Nanobody design against a bacterial transglycosylase SLT domain-containing protein

The target is a bacterial transglycosylase SLT domain-containing protein, with the sequence: MIDFVVLAQQCAPQVDVNIASAIVKSESSFNPFAIGVNRAAGLKKQPTSYEEAVSVAKRLISQGRNIDVGFAQINSANFKRLNLSVEQVFDPCTNLSAMQFIFNDCRNRAKGKDIYKAMSCYNTGNHSSGFRNGYVAKVSRNLNYFANGSLNTMPVKFNPPSPPMNSSEQLAYFATNADMPNSSGYTENTELQSLPVVEKRPSFFLTNGTYFKEKEKSLKSSMIF

The starting nanobody, numbered sequentially along its chain, is: QVQLVESGGGVVQAGGSLRLSCAASGSLSNVLIMAWYRQAPGNVRRLVAAIYVAIGLSNYEDSVRGRFTISRDNAENTVSLQMNSLKPEDTAIYYCNVLRRLGSIFFLESSWGQGTQVTVSS

Predicted structure:
């Protein structure tokens, strides 16, 4: 079992974990191998392994299909823009990092850095159409669910590949934050560019145990329960 | 397991500059994210800047954007943080962090340095 909250904190530290969880639940129901096919009938059966997922996605792309990939359903049109291979986009960590960049770009271009306009933009490329097609309502409903504390009690489950045979690799699988001191608490030679980051609240915290207390104030939802 | 050692911290007047460096003592393969975090007294550790290696982009906390620059030297296996126009609010212990894949896509290793103190006096 993999703890999505820990993964999201490590791989998308600049998106509120409730928002990340809401997007991922809305997009894939926490399926890291999910493939959506746009403007066509979807797959009859979703891939059940990394290797199958990559193979199917490559075939669909070679056939000229537009697809959405993995946890956050990263659109294939973004692969070239983000310099990502199909293999990389199916990496759960890279998928979430990509989601962070796309969502935060959307949010920073929204008036008042409004998270609901950012949700619309994440889905549709603009700050309005996601309200009309129901996407913002769907993500907002899931956001309300997680913000009311369900995140603390809902382990994320998906079909990971078989664990490695040696003990140290298995230990790393579930203990990434345990390697952090309990301290105790809590230019590449390249053309790398920074994107705007999420300002204000919600805050990201990396210390165990205190993280969820502050996030419960991050959104006042007057939308649907 | 990779050992990370930060250097370059110290005391500096407001408006000054410092350059932090983080050197890895072991092989860095399959690196996903290289980052700097900071922790001010009485507060939790927070992200300052990160390089997302696969995506090829960097990102910054709002309060440091335009003043700080994260960079990586692949040949020397180091990550650096150039900090300009320092403010008293930047006073903190700065930690280097490397996240890398170990084995399959679900096995991650998060490595931290011991931290280096940065103190900005007014």
């Amino acid at each position: 079992m993999i703890d999505f909250v820990v993964l999201a904190q490590q791989c998308a530290p600049q998106v509120d974990v409730n928002i990340a969880s809401a997007i991922v639940k809305s997009e894939s129901s926490f399926n890291p191998f999910a493939i959506g096919v746009n403007r066509a009938a979807g797959l009859k059966k979703q891939p059940t392994s990394y290797e199958e997922a990559v193979s199917v996605a490559k075939r669909l792309i070679s056939q000229g299909r537009n697809i959405d990939v993995g946890f956050a359903q990263i659109n294939s049109a973004n692969f070239k823009r983000l310099n990502l291979s199909v293999e990389q986009v199916f990496d759960p960590c890279t998928n979430l990092s990509a989601m962070q960049f796309i969502f935060n770009d959307c949010r920073n271009r929204a008036k008042g850095k409004d998270i609901y306009k950012a949700m619309s933009c994440y889905n549709t490329g603009n700050h309005s159409s996601g309200f009309r097609n129901g996407y913002v309502a769907k993500v907002s409903r899931n956001l309300n669910y997680f913000a009311n504390g369900s995140l603390n009690t809902m382990p994320v489950k998906f079909n990971p590949p078989s664990p490695p045979m040696n003990s140290s690799e298995q230990l790393a699988y579930f203990a990434t934050n345990a390697d952090m001191p309990n301290s105790s608490g809590y230019t590449e030679n390249t053309e790398l560019q920074s994107l705007p980051v999420v300002e204000k609240r919600p805050s990201f915290f990396l210390t165990n145990g205190t993280y969820f207390k502050e996030k419960e104030k991050s959104l006042k939802s007057s939308m649907i329960f | 397991q990779v050992q990370l050692v930060e250097s370059g911290g110290g005391v500096v007047q407001a408006g000054g500059s410092l350059r932090l460096s983080c050197a890895a003592s072991g092989s860095l393969s399959n690196v996903l994210i290289m980052a700097w975090y900071r922790q001010a007294p009485g507060n939790v550790r927070r992200l300052v800047a990160a390089i997302y290696v696969a995506i090829g982009l960097s990102n910054y906390e709002d309060s440091v954007r335009g003043r700080f620059t994260i960079s990586r030297d692949n040949a020397e296996n180091t990550v650096s943080l150039q900090m300009n126009s320092l403010k008293p609010e930047d006073t903190a212990i700065y930690y280097c962090n490397v996240l890398r894949r170990l084995g399959s896509i679900f096995f991650l290793e998060s490595s931290w340095g011991q931290g280096t103190q940065v103190t900005v006096s007014s």

Every structure and binding effect described here is a computational prediction rather than a measurement.

The first step puts glutamine in place of Ala54 in CDR2 and valine in place of Phe106 in CDR3. Ala54 only grazes the target, while Phe106 lies against its Ile2, Phe33, Pro92, Phe158 and several other prolines. Predicted affinity decreases sharply, and the complex cannot be placed reliably. Valine may be too small for that hydrophobic patch, though the glutamine could also be responsible.

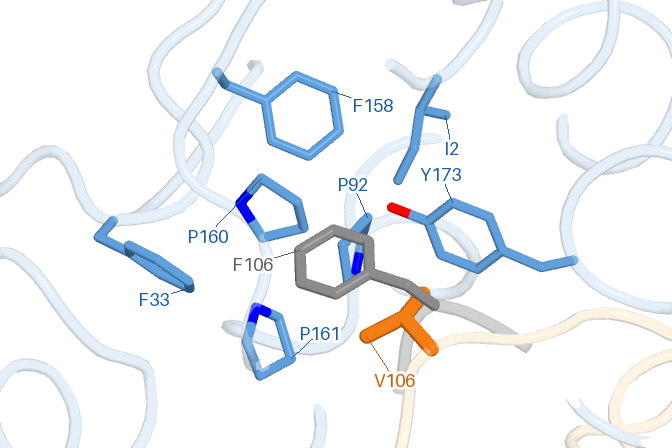
Valine in place of Phe106 near the target's Ile2, Phe33 and Pro92, with the old side chain gray, the new one orange and target residues blue. Each close-up shows one of several predicted models, with close polar atoms joined by dashes; the discussion ignores those that don't recur across predictions.

Back on the starting design, leucine goes in place of Phe106 and isoleucine in place of Leu108, which brushes the target's Leu7 and Cys11. The modelled interaction gets much weaker. In a shifted pose, Ile108 meets the target's Cys93, but Leu106 keeps only Pro92 and Phe158. An aliphatic side chain probably covers less of this surface than the ring does.

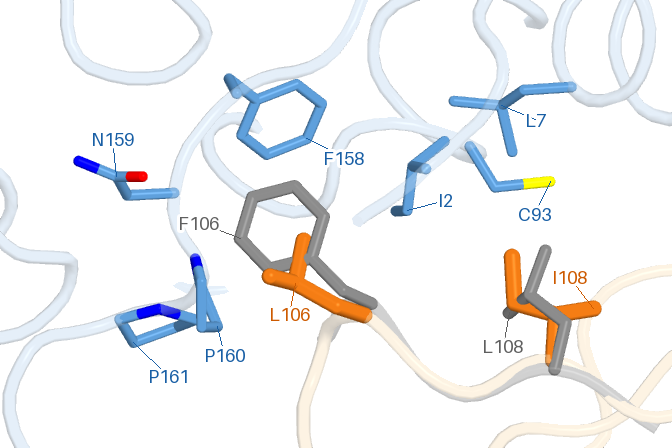
Leucine in place of Phe106 and isoleucine in place of Leu108, with the target's Ile2, Leu7, Cys93 and Phe158.

Next come glutamine in place of Tyr52 and leucine in place of Ile55, both in CDR2. Tyr52 rests on the target's Ser97 and Phe101 and hydrogen-bonds to Gln100; Ile55 sits among its Leu84, Ser97, Ala98 and Phe101. The result is a large predicted loss. With no dependable pose, contacts cannot separate the two changes, and both are dropped.

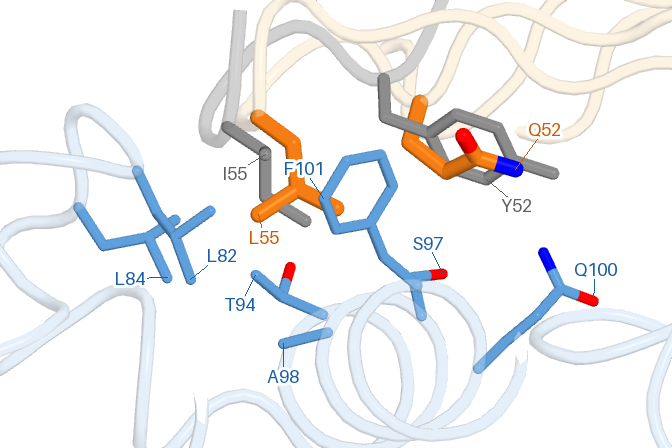
Glutamine in place of Tyr52 and leucine in place of Ile55, with the target's Leu84, Ser97, Gln100 and Phe101.

Leucine in place of Ile55 is then paired with aspartate in place of Ser58, which skims the target's Phe101. Predicted affinity increases, and this becomes the working design. The pose shifts, Leu55 keeps isoleucine's partners and Asp58 makes no lasting contact, so the contacts do not explain the gain. Leucine is evidently acceptable, which points to Gln52 as the problem in the previous step.

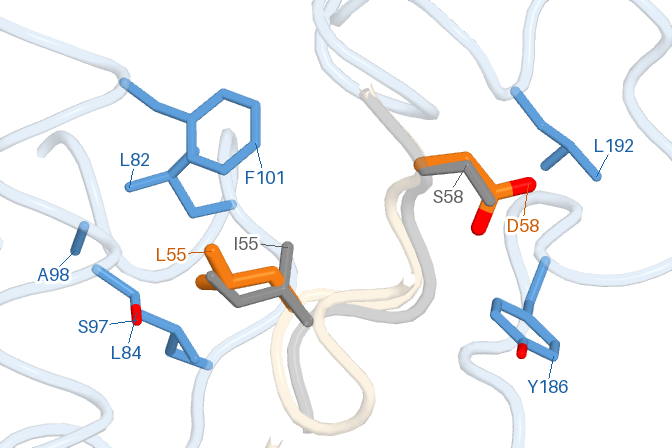
Leucine in place of Ile55 and aspartate in place of Ser58, with the target's Leu84, Ala98 and Phe101.

The following step puts phenylalanine in place of Gly56, whose backbone hydrogen-bonds to the target's Arg201, and alanine in place of CDR3's Ile105, which contacts its Tyr50 and Pro92. This variant is far inferior by the score. Phe56 leans on the target's Asn83 without the hydrogen bond, and Ala105 hardly reaches Pro92. Either reduced loop flexibility or lost hydrophobic bulk could account for it.

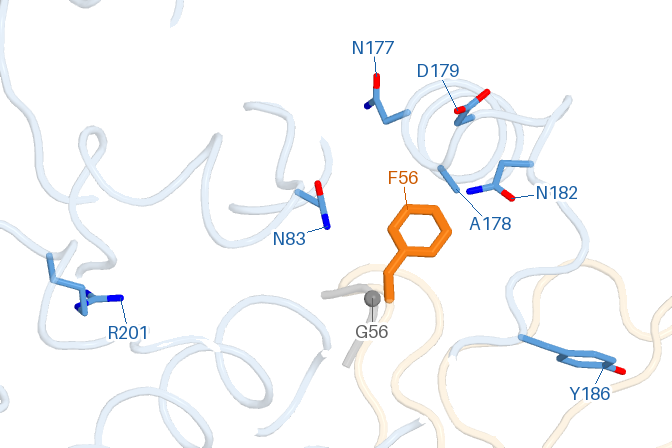
Phenylalanine in place of Gly56, with the target's Asn83 and Arg201.

Methionine in place of Leu55 is tried alone, in the pocket formed by the target's Leu84, Ser97, Ala98 and Phe101. The modelled interaction gets stronger, and Met55 joins the working design. The pose adjusts, and methionine keeps all those partners while adding the target's Leu82. Its longer, unbranched side chain probably fits the pocket more closely.

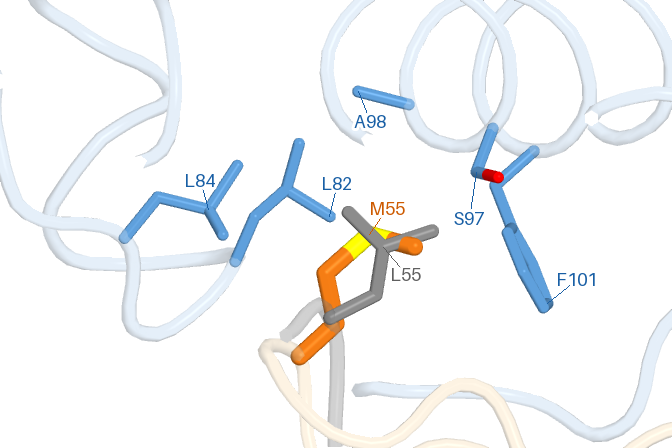
Methionine in place of Leu55, with the target's Leu82, Leu84, Ala98 and Phe101.

Proline then goes in place of Leu57, which lies on the target's Phe101, and tyrosine in place of Ser104, which has no stable partner. Predicted affinity is much lower. Tyr104 finds the target's Pro163, Pro164 and Gln170, but Pro57 nearly loses Phe101. The new contacts may not make up for a thinner, more constrained CDR2.

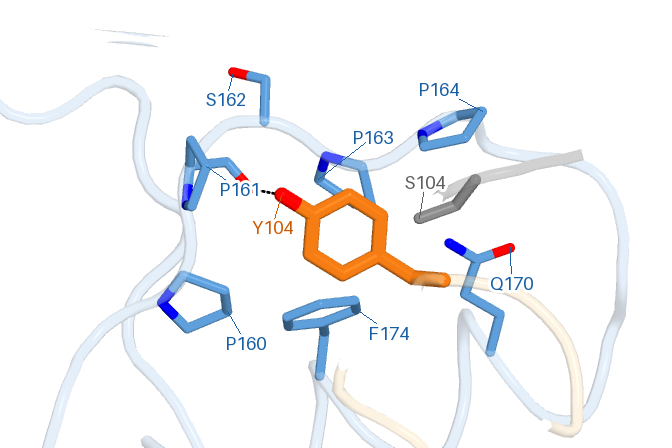
Tyrosine in place of Ser104, with the target's Pro163, Pro164 and Gln170.

Another step puts asparagine in place of Tyr52 and tyrosine in place of Leu57, replacing two side chains that rest on the target's Phe101. A large predicted loss follows. Tyr57 keeps Phe101 and takes over the hydrogen bond to the target's Gln100, while Asn52 only hydrogen-bonds to its Ser97. A ring at 57 apparently cannot stand in for one at 52.

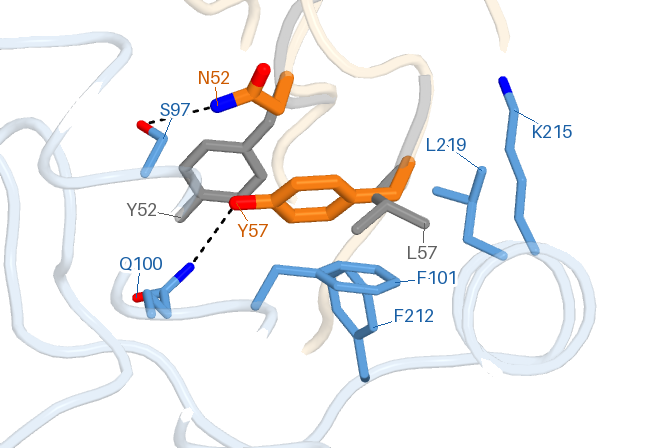
Asparagine in place of Tyr52 and tyrosine in place of Leu57, with the target's Ser97, Gln100 and Phe101.

Isoleucine in place of Met55, in the pocket by the target's Leu84, comes with methionine in place of Ile105, beside its Tyr50 and Pro92. The modelled interaction gets far weaker. The pose moves, yet both positions keep the same partners, leaving the loss unexplained. Undoing the earlier change to methionine at 55 may contribute.

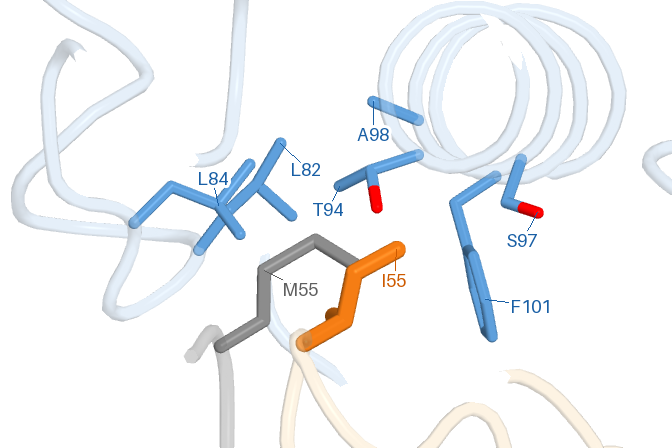
Isoleucine in place of Met55, with the target's Leu82, Leu84 and Phe101.

Serine in place of Tyr52 is a single change to the residue that touches the target's Ser97, Gln100 and Phe101. Predicted affinity decreases steeply. Ser52 retains only a glancing contact with Phe101, and contacts gained elsewhere do not compensate. Together with the glutamine and asparagine variants, this suggests that a polar group is not enough here without the ring's reach and packing.

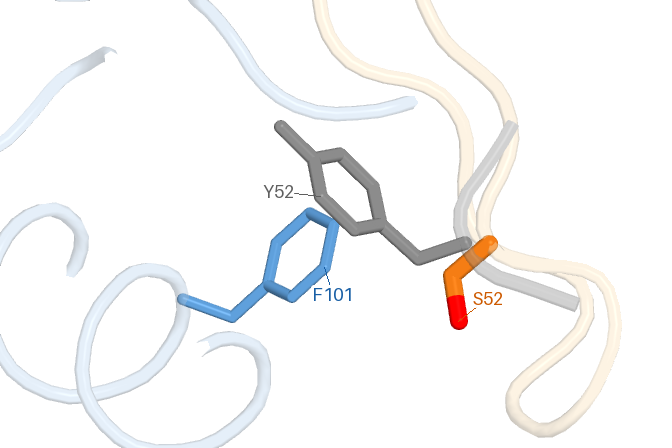
Serine in place of Tyr52, with the target's Phe101.

In CDR3, serine goes in place of Leu99, which touches the target's Gln10. Predicted affinity is essentially unchanged, so the working design keeps leucine. Ser99 has no consistent contact, while the binder's Phe107 and Leu108 pick up the target's Met165 and Leu7, respectively. The leucine's contact seems minor or easily replaced.

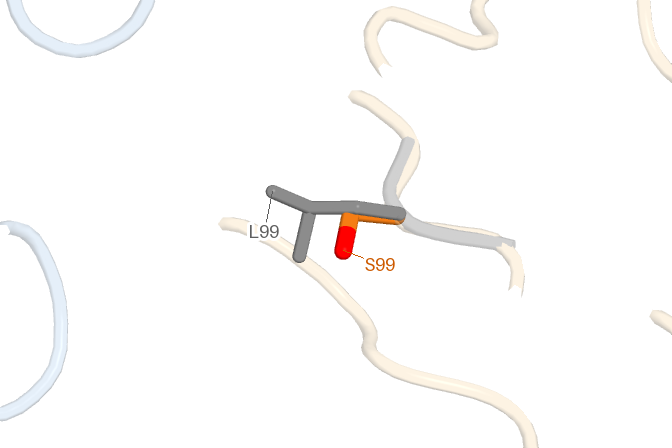
Serine in place of Leu99, with no target residue near enough to draw.

Glutamate in place of Leu57, next to the target's Phe101, is combined with threonine in place of Phe106, now against its Pro32, Phe33, Pro92 and Phe174. By the score, the pair is greatly inferior. Glu57 still touches Phe101, but Thr106 leaves its patch and only grazes the target's Pro160. This fits a need for a large hydrophobic residue at 106, although a charge against Phe101 may also be costly.

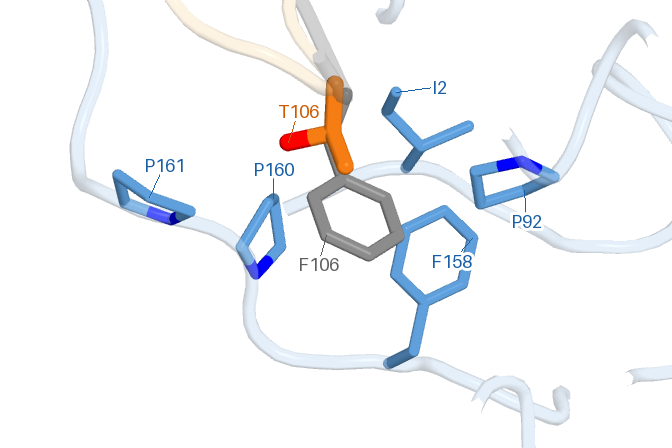
Threonine in place of Phe106, with the target's Ile2, Pro92 and Pro160.

The next changes are phenylalanine in place of Ile105, on the target's Tyr50 and Pro92, and glutamate in place of Ser110, loosely near its Gln10. The modelled interaction stays about level, and neither is kept. Phe105 adds the target's Asp91 and Leu171, and Glu110 settles against Gln10. There appears to be room for these larger side chains, but no net benefit.

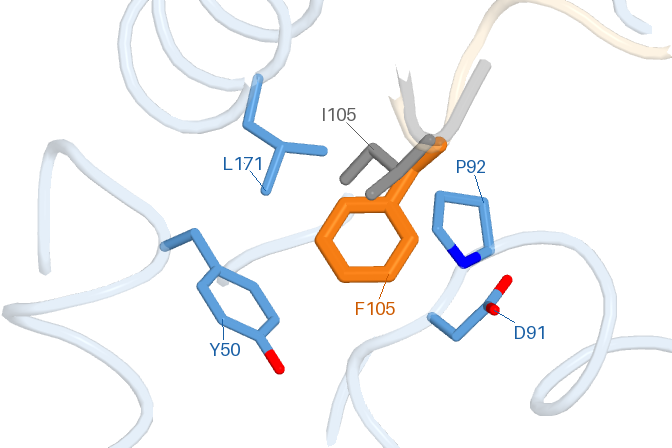
Phenylalanine in place of Ile105, with the target's Tyr50, Asp91, Pro92 and Leu171.

Histidine goes in place of CDR2's Asn59, which contacts the target's Gln14, Phe101, Phe204 and Leu206, and tyrosine in place of Leu99, by its Gln10. Predicted affinity is lower. His59 hydrogen-bonds to Gln14 but leaves Phe101. Tyr99 spreads over the target's Leu7, Gln10, Cys11 and Cys93, while the binder's Leu108 loses Cys93. The tyrosine may crowd its neighbor, though the histidine could equally be the cause.

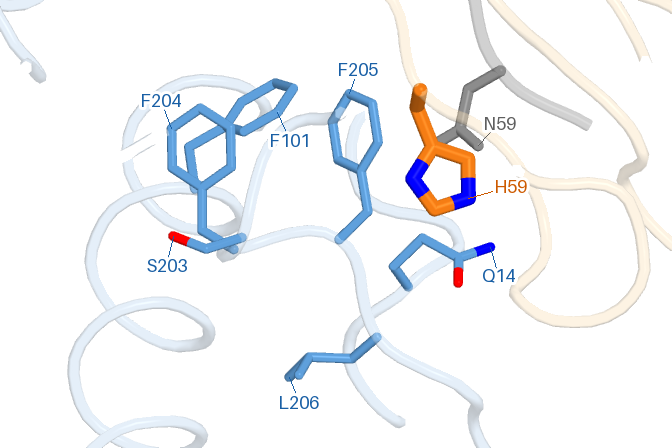
Histidine in place of Asn59, with the target's Gln14, Phe101 and Phe205.

Tryptophan in place of Ile105 again alters the contact with the target's Tyr50 and Pro92. There is no clear predicted gain or loss, and isoleucine stays. Trp105 holds Pro92 and trades Tyr50 for the target's Phe33, plausibly an even exchange.

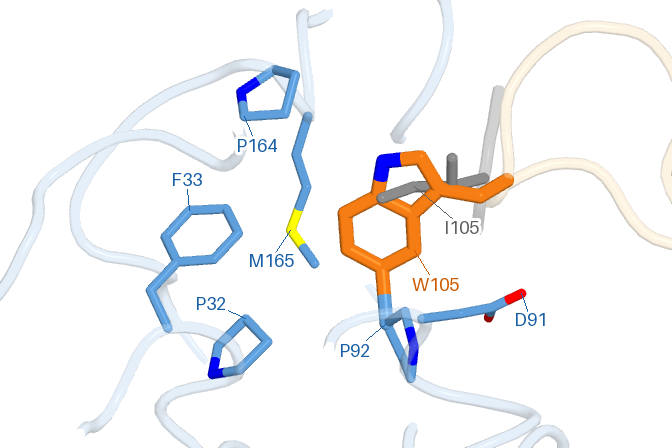
Tryptophan in place of Ile105, with the target's Phe33 and Pro92.

Histidine in place of CDR1's Leu32, which lies on the target's Cys93, accompanies serine in place of Asp58, which is faintly in touch with its Phe101. Predicted affinity is higher, and both changes enter the working design. Both positions keep their partners, while the shifted pose brings the binder's Leu108 onto the target's Leu7. That packing may help, but neither change can be credited alone.

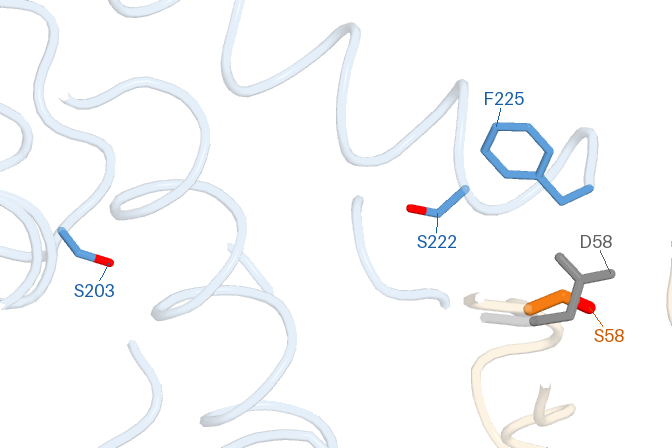
Serine in place of Asp58, with the target's Ser203, Ser222 and Phe225.

This is the best design overall, with a confidently modelled interface and a large predicted gain over the start. Since Ser58 is restored, it differs only by His32 and Met55. Its sequence is: QVQLVESGGGVVQAGGSLRLSCAASGSLSNVHIMAWYRQAPGNVRRLVAAIYVAMGLSNYEDSVRGRFTISRDNAENTVSLQMNSLKPEDTAIYYCNVLRRLGSIFFLESSWGQGTQVTVSS

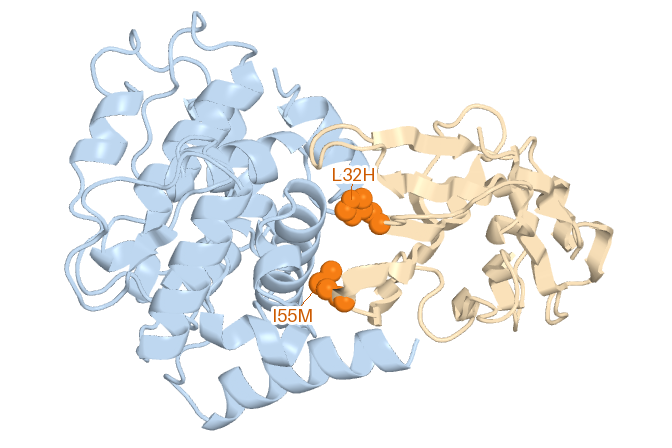
The final complex, with the target pale blue, the binder pale orange and the side chains that differ from the start as orange spheres.

The predictions favor a binder that grips this target with both CDR2 and CDR3. In CDR2, they favor Tyr52 against the target's Ser97, Gln100 and Phe101, and a long, flexible hydrophobic residue, Met55, in the pocket lined by its Leu82, Leu84 and Ala98. In CDR3, they favor the ring of Phe106 on the target's Ile2, Pro32, Phe33 and Pro92, though its replacements all come with a second change. Around these, the binder's His32 and Leu108 cover the target's Cys93, Asn59 and the Tyr60 backbone hydrogen-bond to its Gln14, and framework Asp62 forms a salt bridge with its Lys113.

Position 105 accepts isoleucine or an aromatic residue, and 99 tolerates serine. The predictions argue most clearly against small polar residues at 52, and then against shrinking 106. Gly56, Leu57 and Asn59 are best left alone, on the weaker evidence of paired changes. Added bulk that merely touches more of the target brings no dependable predicted gain.